The target is a type II peptidyl carrier protein (PCP) from Actinomycetes.

Target sequence: MSTVSDTAAGSSLEEKVTRIWTGVLGTSGEEGATFIELGGQSVSAVRIATRIQEELDIWVDIGVLFDDPDLPTFIAAVVRTADAAGGEGSGTQ

Starting nanobody, numbered sequentially along the chain: EVQLVESGGGLVQPGRSLTLSCAASGFTVSSYVMGWYRQAPGKQRELVAAIFREFIGYADSVKGRFTISRDNAKNSIYLQMNSLRPEDTALYYCAAFDFGPYRNYVYWGQGTQVTVSS

Predicted starting complex, target first:
Amino acid sequence: MSTVSDTAAGSSLEEKVTRIWTGVLGTSGEEGATFIELGGQSVSAVRIATRIQEELDIWVDIGVLFDDPDLPTFIAAVVRTADAAGGEGSGTQ
Amino acid sequence: EVQLVESGGGLVQPGRSLTLSCAASGFTVSSYVMGWYRQAPGKQRELVAAIFREFIGYADSVKGRFTISRDNAKNSIYLQMNSLRPEDTALYYCAAFDFGPYRNYVYWGQGTQVTVSS
């Protein structure tokens, strides 16, 4: 059993991003499905990026979604953005 | 200064068409995600169409009826609304989205009213 992924009160960033992605696109689809393959378009890209910003305080570059990532690739981009913006203090500090 | 000025709203009968325009200044529309939102009385504002580079998208409620376009020479975007229904009645806003790790602005116009009533 996975531990909730494992932490409901502190759900991992990956789980939160997955929830937003799935919520906007209606499904995470089969393994490896990409943003466009799941029906992603400009409206869904704005919705995902906005929810990431509002719920997680992470300012991901929306262009990442237009590069047609699969979910793991998008999660990695969000995590990288979070690390650059928040984990090192003000920027690279 | 960034400005977005919508125009083209009005009162129309169901089944008719209307074209909204949004003229931008202070930035280049091709460099931003541009979108149209609408807000009906008592409802939350909803994104109905967006355009970025070659990518266009629509909310399900307007697919097949609304078309967003961009004219870079006029620094403007448009929303062609066909087959209008009473439920399309709303204040329509143009928006520009400045996402990224260092900026988080959404720029809004003042809105243009569309009323669909027989």

All structures and binding effects described here are computed predictions, not measurements.

## Round 1

F55→V + G57→E, both in the binder's CDR2, is predicted to be very harmful. In the starting design, F55 rests against target F66 and makes a backbone hydrogen bond to target S42, while G57 just grazes target Q41, S42 and V43. The variant cannot be placed reliably on the target. Valine shortens a hydrophobic side chain and glutamate adds bulk and charge where there was no side chain, so either could be responsible.

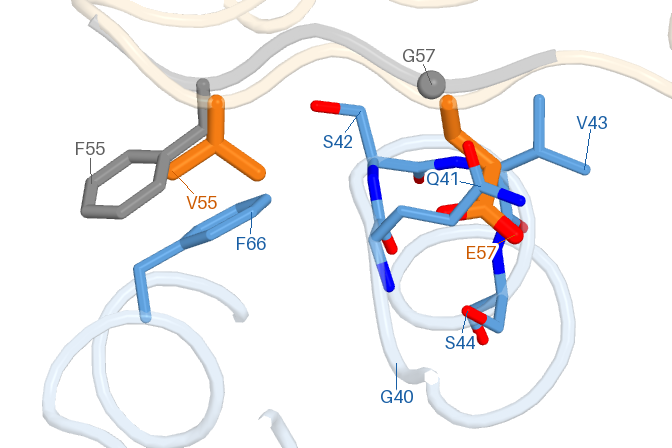
F55→V + G57→E near target Q41, S42, V43 and F66, overlaid on the earlier pose, with old side chains gray, new ones orange and target residues blue. In every panel, a dashed line is a polar contact in that particular model; the text goes by what most predictions agree on, which may be fewer bonds.

## Round 2

F55→M + F99→D ranks lower than the starting design. F99, in CDR3, lies against target A49 and I62, and a charged aspartate is probably a poor partner for these nonpolar residues. Methionine at least keeps position 55 hydrophobic beside target F66. The variant has no dependable pose, however, and the two effects cannot be separated.

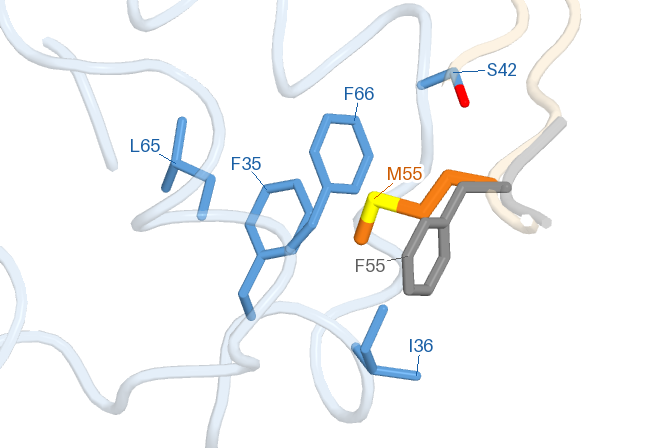
F55→M overlaid on the earlier pose, near target I36, S42 and F66.

## Round 3

G57→H + N104→V is predicted to impair binding severely. N104, in CDR3, originally leans on target W59, and valine replaces its polar amide with a branched hydrocarbon. Histidine brings a ring to the spot where G57 approaches target Q41 to V43. No convincing complex emerges. Crowding at position 57 would fit both this result and round 1, although neither tests it alone.

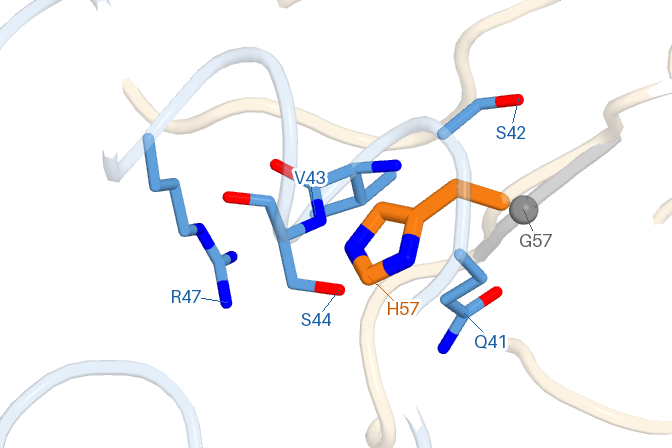
G57→H overlaid on the earlier pose, beside target Q41, S42, V43 and R47.

## Round 4

With F52→L + F99→L, the variant ranks far lower than the starting design. F52, in CDR2, normally meets target F66, while binder F99 covers target A49 and I62. With both replaced, the binding position becomes uncertain. Leucine is hydrophobic but lacks the broad, flat face of phenylalanine, which suggests that size or shape matters at one or both sites.

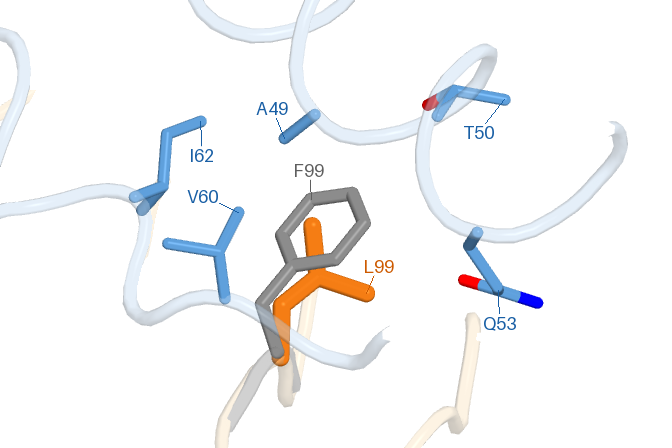
F99→L with target A49, T50, Q53, V60 and I62.

## Round 5

F55→I on its own is predicted to be harmful. The original ring contacts target F66, whereas the isoleucine variant has no well-defined pose. Isoleucine branches close to the backbone, as valine does, and may lack the reach or shape to replace that contact. Hydrophobicity alone seems insufficient here.

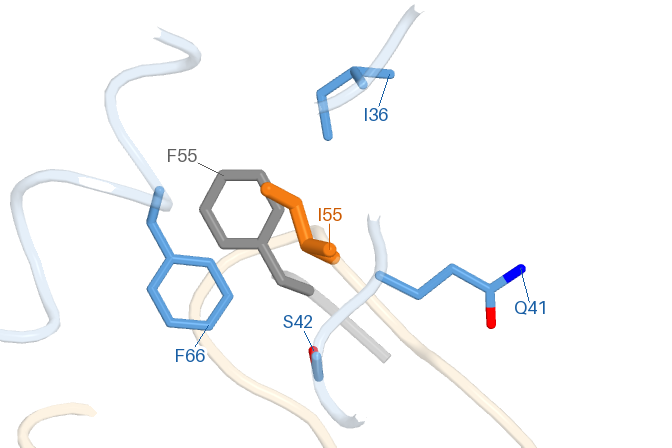
F55→I beside target I36, Q41, S42 and F66.

## Round 6

The F55→D variant is predicted to bind more weakly than the starting design. Aspartate could in principle keep the backbone hydrogen bond to target S42, but it offers a short, charged side chain to the aromatic ring of target F66. That mismatch is a plausible cause, though the modelled complex is too uncertain to show it.

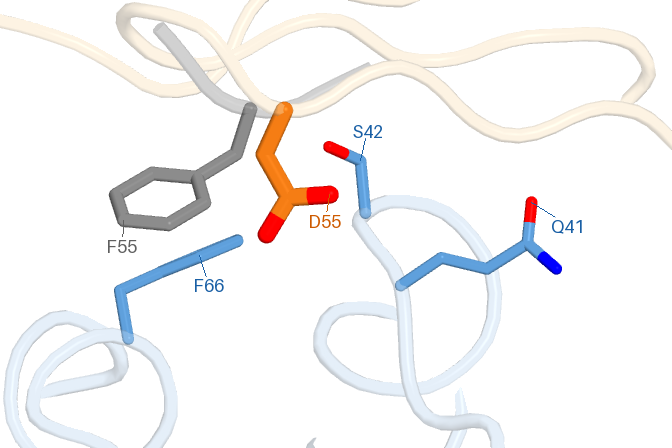
F55→D beside target Q41, S42 and F66.

## Round 7

I51→F + G57→Y ranks far lower, leaving the starting sequence as the best design so far. Both CDR2 residues originally make only glancing contact, I51 with target S42 and G57 with target Q41 to V43. With aromatic rings in their place, the binder finds no reliable position. A lightly contacting residue does not necessarily have room to grow.

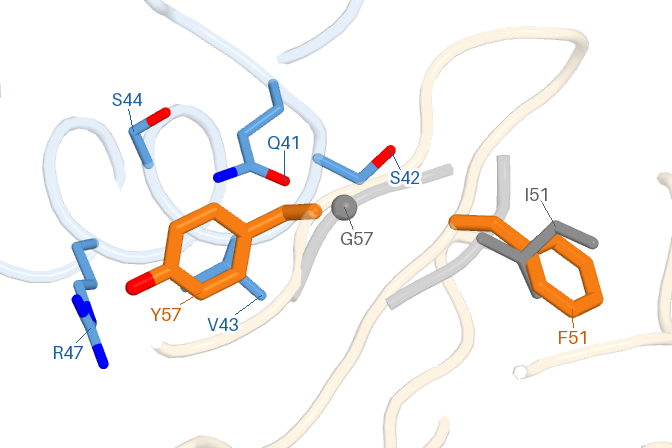
I51→F + G57→Y overlaid on the earlier pose, near target Q41, S42, V43 and R47.

## Round 8

F97→M, in CDR3, is predicted to improve binding greatly, and the variant becomes the best design so far. Methionine sits against target V46 just as phenylalanine does, so the visible gains lie further along the loop. Binder F99 now forms a backbone-to-backbone hydrogen bond with target I62, binder Y102 forms another with target W59, and binder P101 settles against target D61.

A reasonable inference is that the slimmer, more flexible side chain keeps the hydrophobic contact while letting CDR3 lie closer along the target's loop. A substitution can matter mainly through its neighbors.

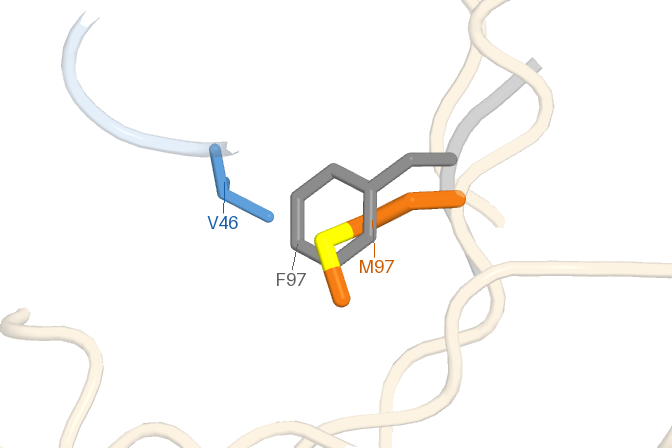
F97→M beside target V46.

## Round 9

G57→K, made on the design carrying M97, is predicted to be very harmful. In that design G57 makes a backbone hydrogen bond to target S42, while the lysine variant yields no trustworthy pose. This time position 57 changes alone. Together with the glutamate, histidine and tyrosine variants, it points to a lack of space, or a need for glycine's backbone flexibility, more than to any particular charge.

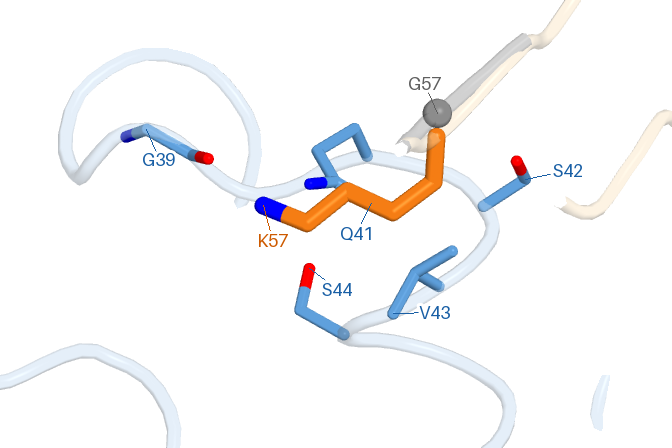
G57→K overlaid on the earlier pose, near target Q41, S42, V43 and S44.

## Round 10

G100→L + Y102→V, both in CDR3, ranks far lower than the best design so far. G100 skims target W59, V60 and D61, whereas leucine brushes only D61. Y102 has its backbone bond to target W59 and also rests on target T81 and A84, but valine holds no consistent contact. The backbone bond between binder F99 and target I62 disappears too. The pair seems to undo the close backbone pairing gained in round 8, though the share of each substitution is unknown.

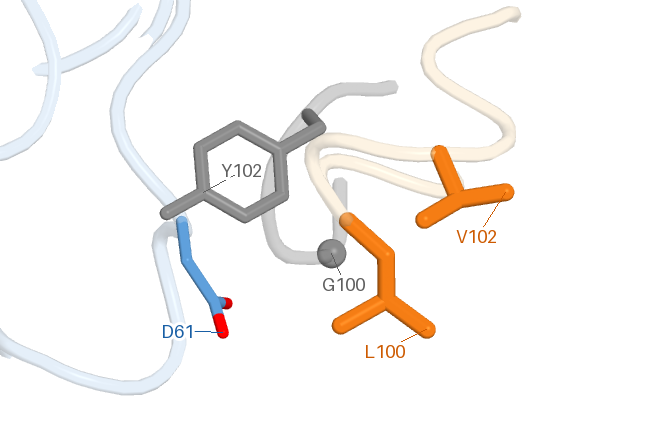
G100→L + Y102→V near target D61, with the old binder overlaid on the new pose.

## Round 11

F55→M + I56→P is predicted to be helpful, and both substitutions join M97 in the best design so far. Just before the change, F55 contacts only target F66. Methionine keeps that contact, reaches target I36 and Q41, and makes a backbone hydrogen bond to target S42. Proline, like the isoleucine it replaces, only grazes target Q41 and S42. Nearby, binder R53 gains a contact with target F66 and a salt bridge to target D67, while binder A50 loses its contact with target V43.

An unbranched methionine may follow this surface more easily than a ring, and proline may steady CDR2 by restricting its backbone. Neither can be credited alone, and M55 also appears in the lower-ranking pair of round 2.

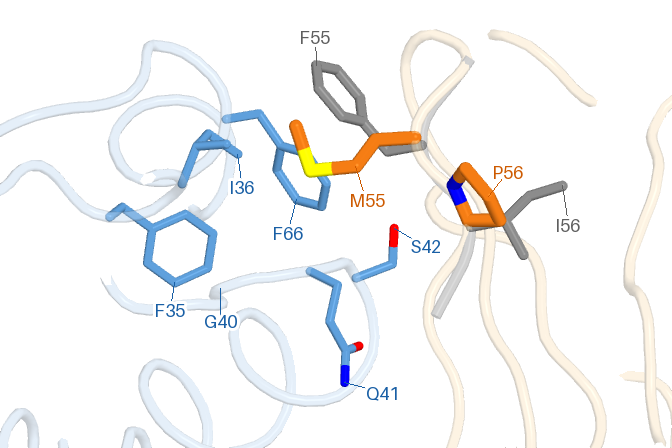
F55→M + I56→P with target I36, Q41, S42 and F66.

## Round 12

F52→W is predicted to impair binding sharply. Tryptophan still lies against target F66, and binder A50 regains target V43, but binder R53 loses both its contact with target F66 and its salt bridge to target D67. The larger ring probably shifts CDR2 enough to displace the arginine, so even an exchange between aromatic residues can be costly.

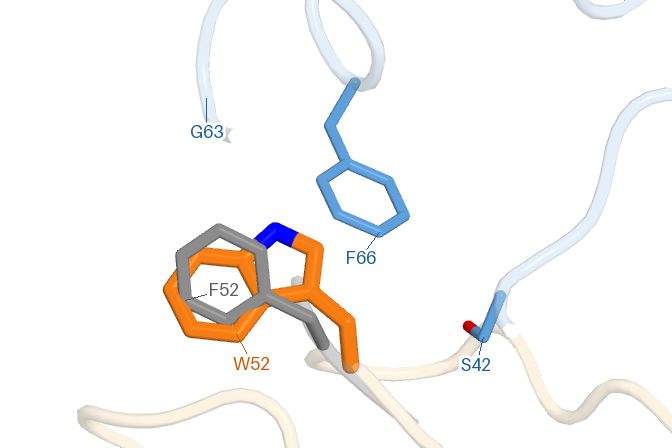
F52→W beside target S42, G63 and F66.

## Round 13

The M55→N + Y102→R variant is predicted to bind more weakly than the best design so far. Asparagine retains the backbone bond to target S42 and the contact with target F66, but no longer packs against target I36 and Q41. Y102, which at this stage rests on target W59, gives way to an arginine that hardly reaches it. Binder F52 gains a backbone hydrogen bond to target S42 and binder F99 picks up target Q53, apparently without making up for the lost packing.

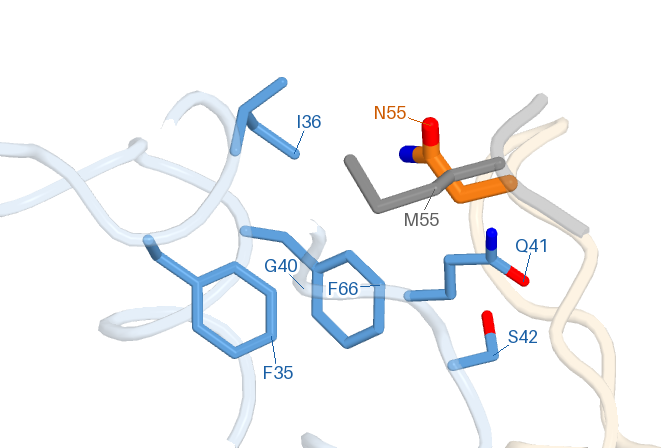
M55→N with target I36, Q41, S42 and F66.

## Round 14

G57→L + N104→Y ranks far lower and is not kept. Beforehand, G57 lightly touches target Q41 to V43 and N104 lies against target Q53. Afterward, the complex cannot be modelled with confidence. Given round 9, the loss of glycine could account for this by itself, so the result says little about tyrosine at position 104.

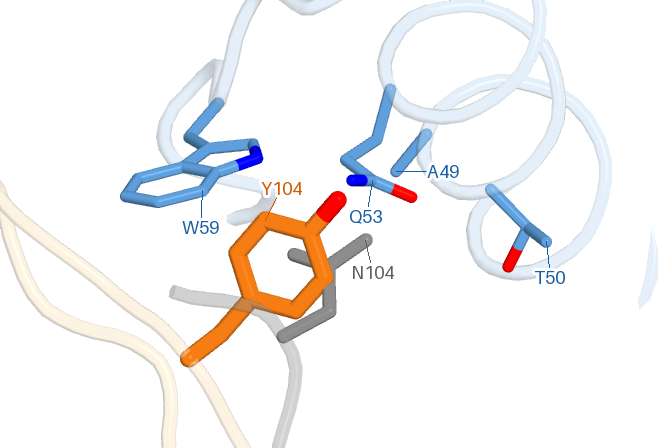
N104→Y overlaid on the earlier pose, near target A49, T50, Q53 and W59.

## Round 15

Y102→S + N104→H is predicted to improve binding, and both substitutions are carried forward. In place of asparagine's contact with target Q53, histidine nestles against target A49 and W59 and hydrogen-bonds to the backbone of target V60. Its ring offers both a flat packing surface and polar nitrogens, which suits a site where hydrophobic side chains border accessible backbone.

Serine gives up most of tyrosine's contact with target W59. The new contacts make histidine the likelier source of the gain, but the smaller serine may help make room, and neither is tested alone.

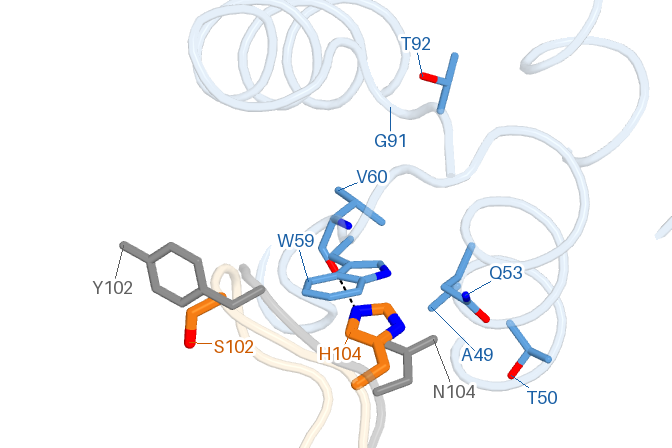
Y102→S + N104→H with target A49, Q53, W59 and V60.

## Round 16

F52→P + Y58→R is predicted to be very harmful relative to the best design so far. Proline still touches target F66, and position 58 trades its backbone hydrogen bond to target Q41 for a contact with that same ring. Meanwhile binder R53 loses target F66 and D67, and binder M55 loses target I36. A backbone bond from framework L47 to target R47 and a contact between binder A50 and target V43 return, but do not compensate. As in round 12, replacing F52 coincides with losing the salt bridge, which suggests that CDR2 has shifted.

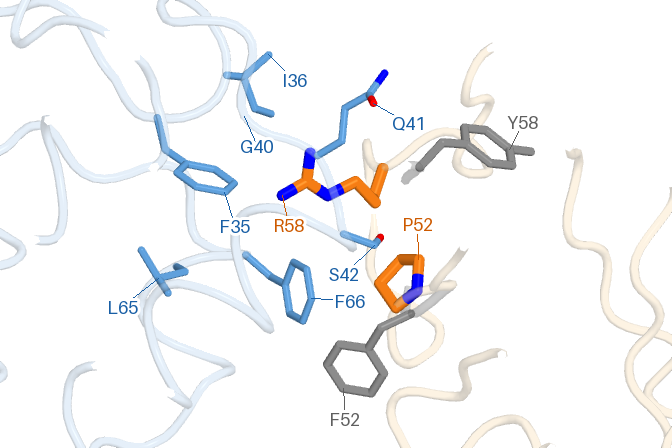
F52→P + Y58→R near target I36, Q41, S42 and F66, with the old binder overlaid on the new pose.

## The resulting design

The best design overall comes from round 15 and carries F55→M + I56→P + F97→M + Y102→S + N104→H. It ranks far higher than the starting nanobody, and its interface is predicted with confidence.

Final sequence: EVQLVESGGGLVQPGRSLTLSCAASGFTVSSYVMGWYRQAPGKQRELVAAIFREMPGYADSVKGRFTISRDNAKNSIYLQMNSLRPEDTALYYCAAMDFGPSRHYVYWGQGTQVTVSS

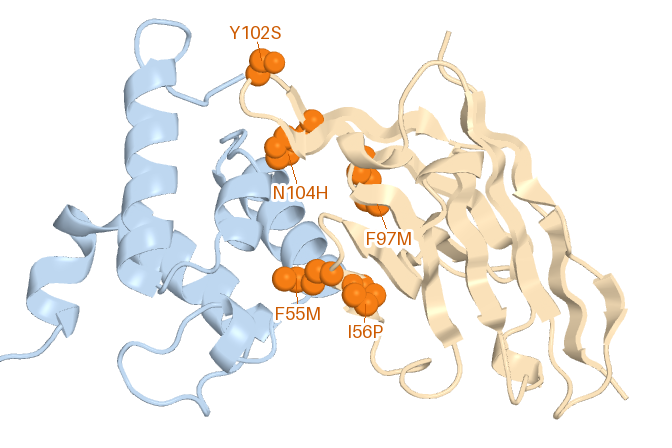
The whole final complex, with the target pale blue, the binder pale orange and side chains that differ from the start as orange spheres.

## What this target wants from a binder

The predictions favor a CDR2 that gathers around target F66. That means phenylalanine at binder position 52, arginine at 53 to pair with target D67, and a flexible, hydrophobic methionine at 55, accompanied by proline at 56, to reach target I36 and Q41. Binder V33 adds nonpolar contact with target I62 and F66, and framework L47 covers target V43 and V46. Binder A50 meets target S42, and binder Y58 makes a backbone bond to target Q41.

In CDR3, they favor methionine at 97 against target V46, the clearest gain from a single substitution, and phenylalanine at 99 against target A49 and I62. The loop does best lying close along target W59 to I62, with a backbone bond from binder F99, packing from P101, and a histidine at 104 that both packs and hydrogen-bonds. Alongside that histidine, a small serine suffices at 102.

The clearest things to avoid in the binder are a side chain at G57, tryptophan at 52, and isoleucine or aspartate at 55. Replacing F99 or G100 also looks unfavorable, though that evidence comes only from paired substitutions. More broadly, the predictions favor side chains that leave the neighboring salt bridge and CDR3 backbone bonds intact.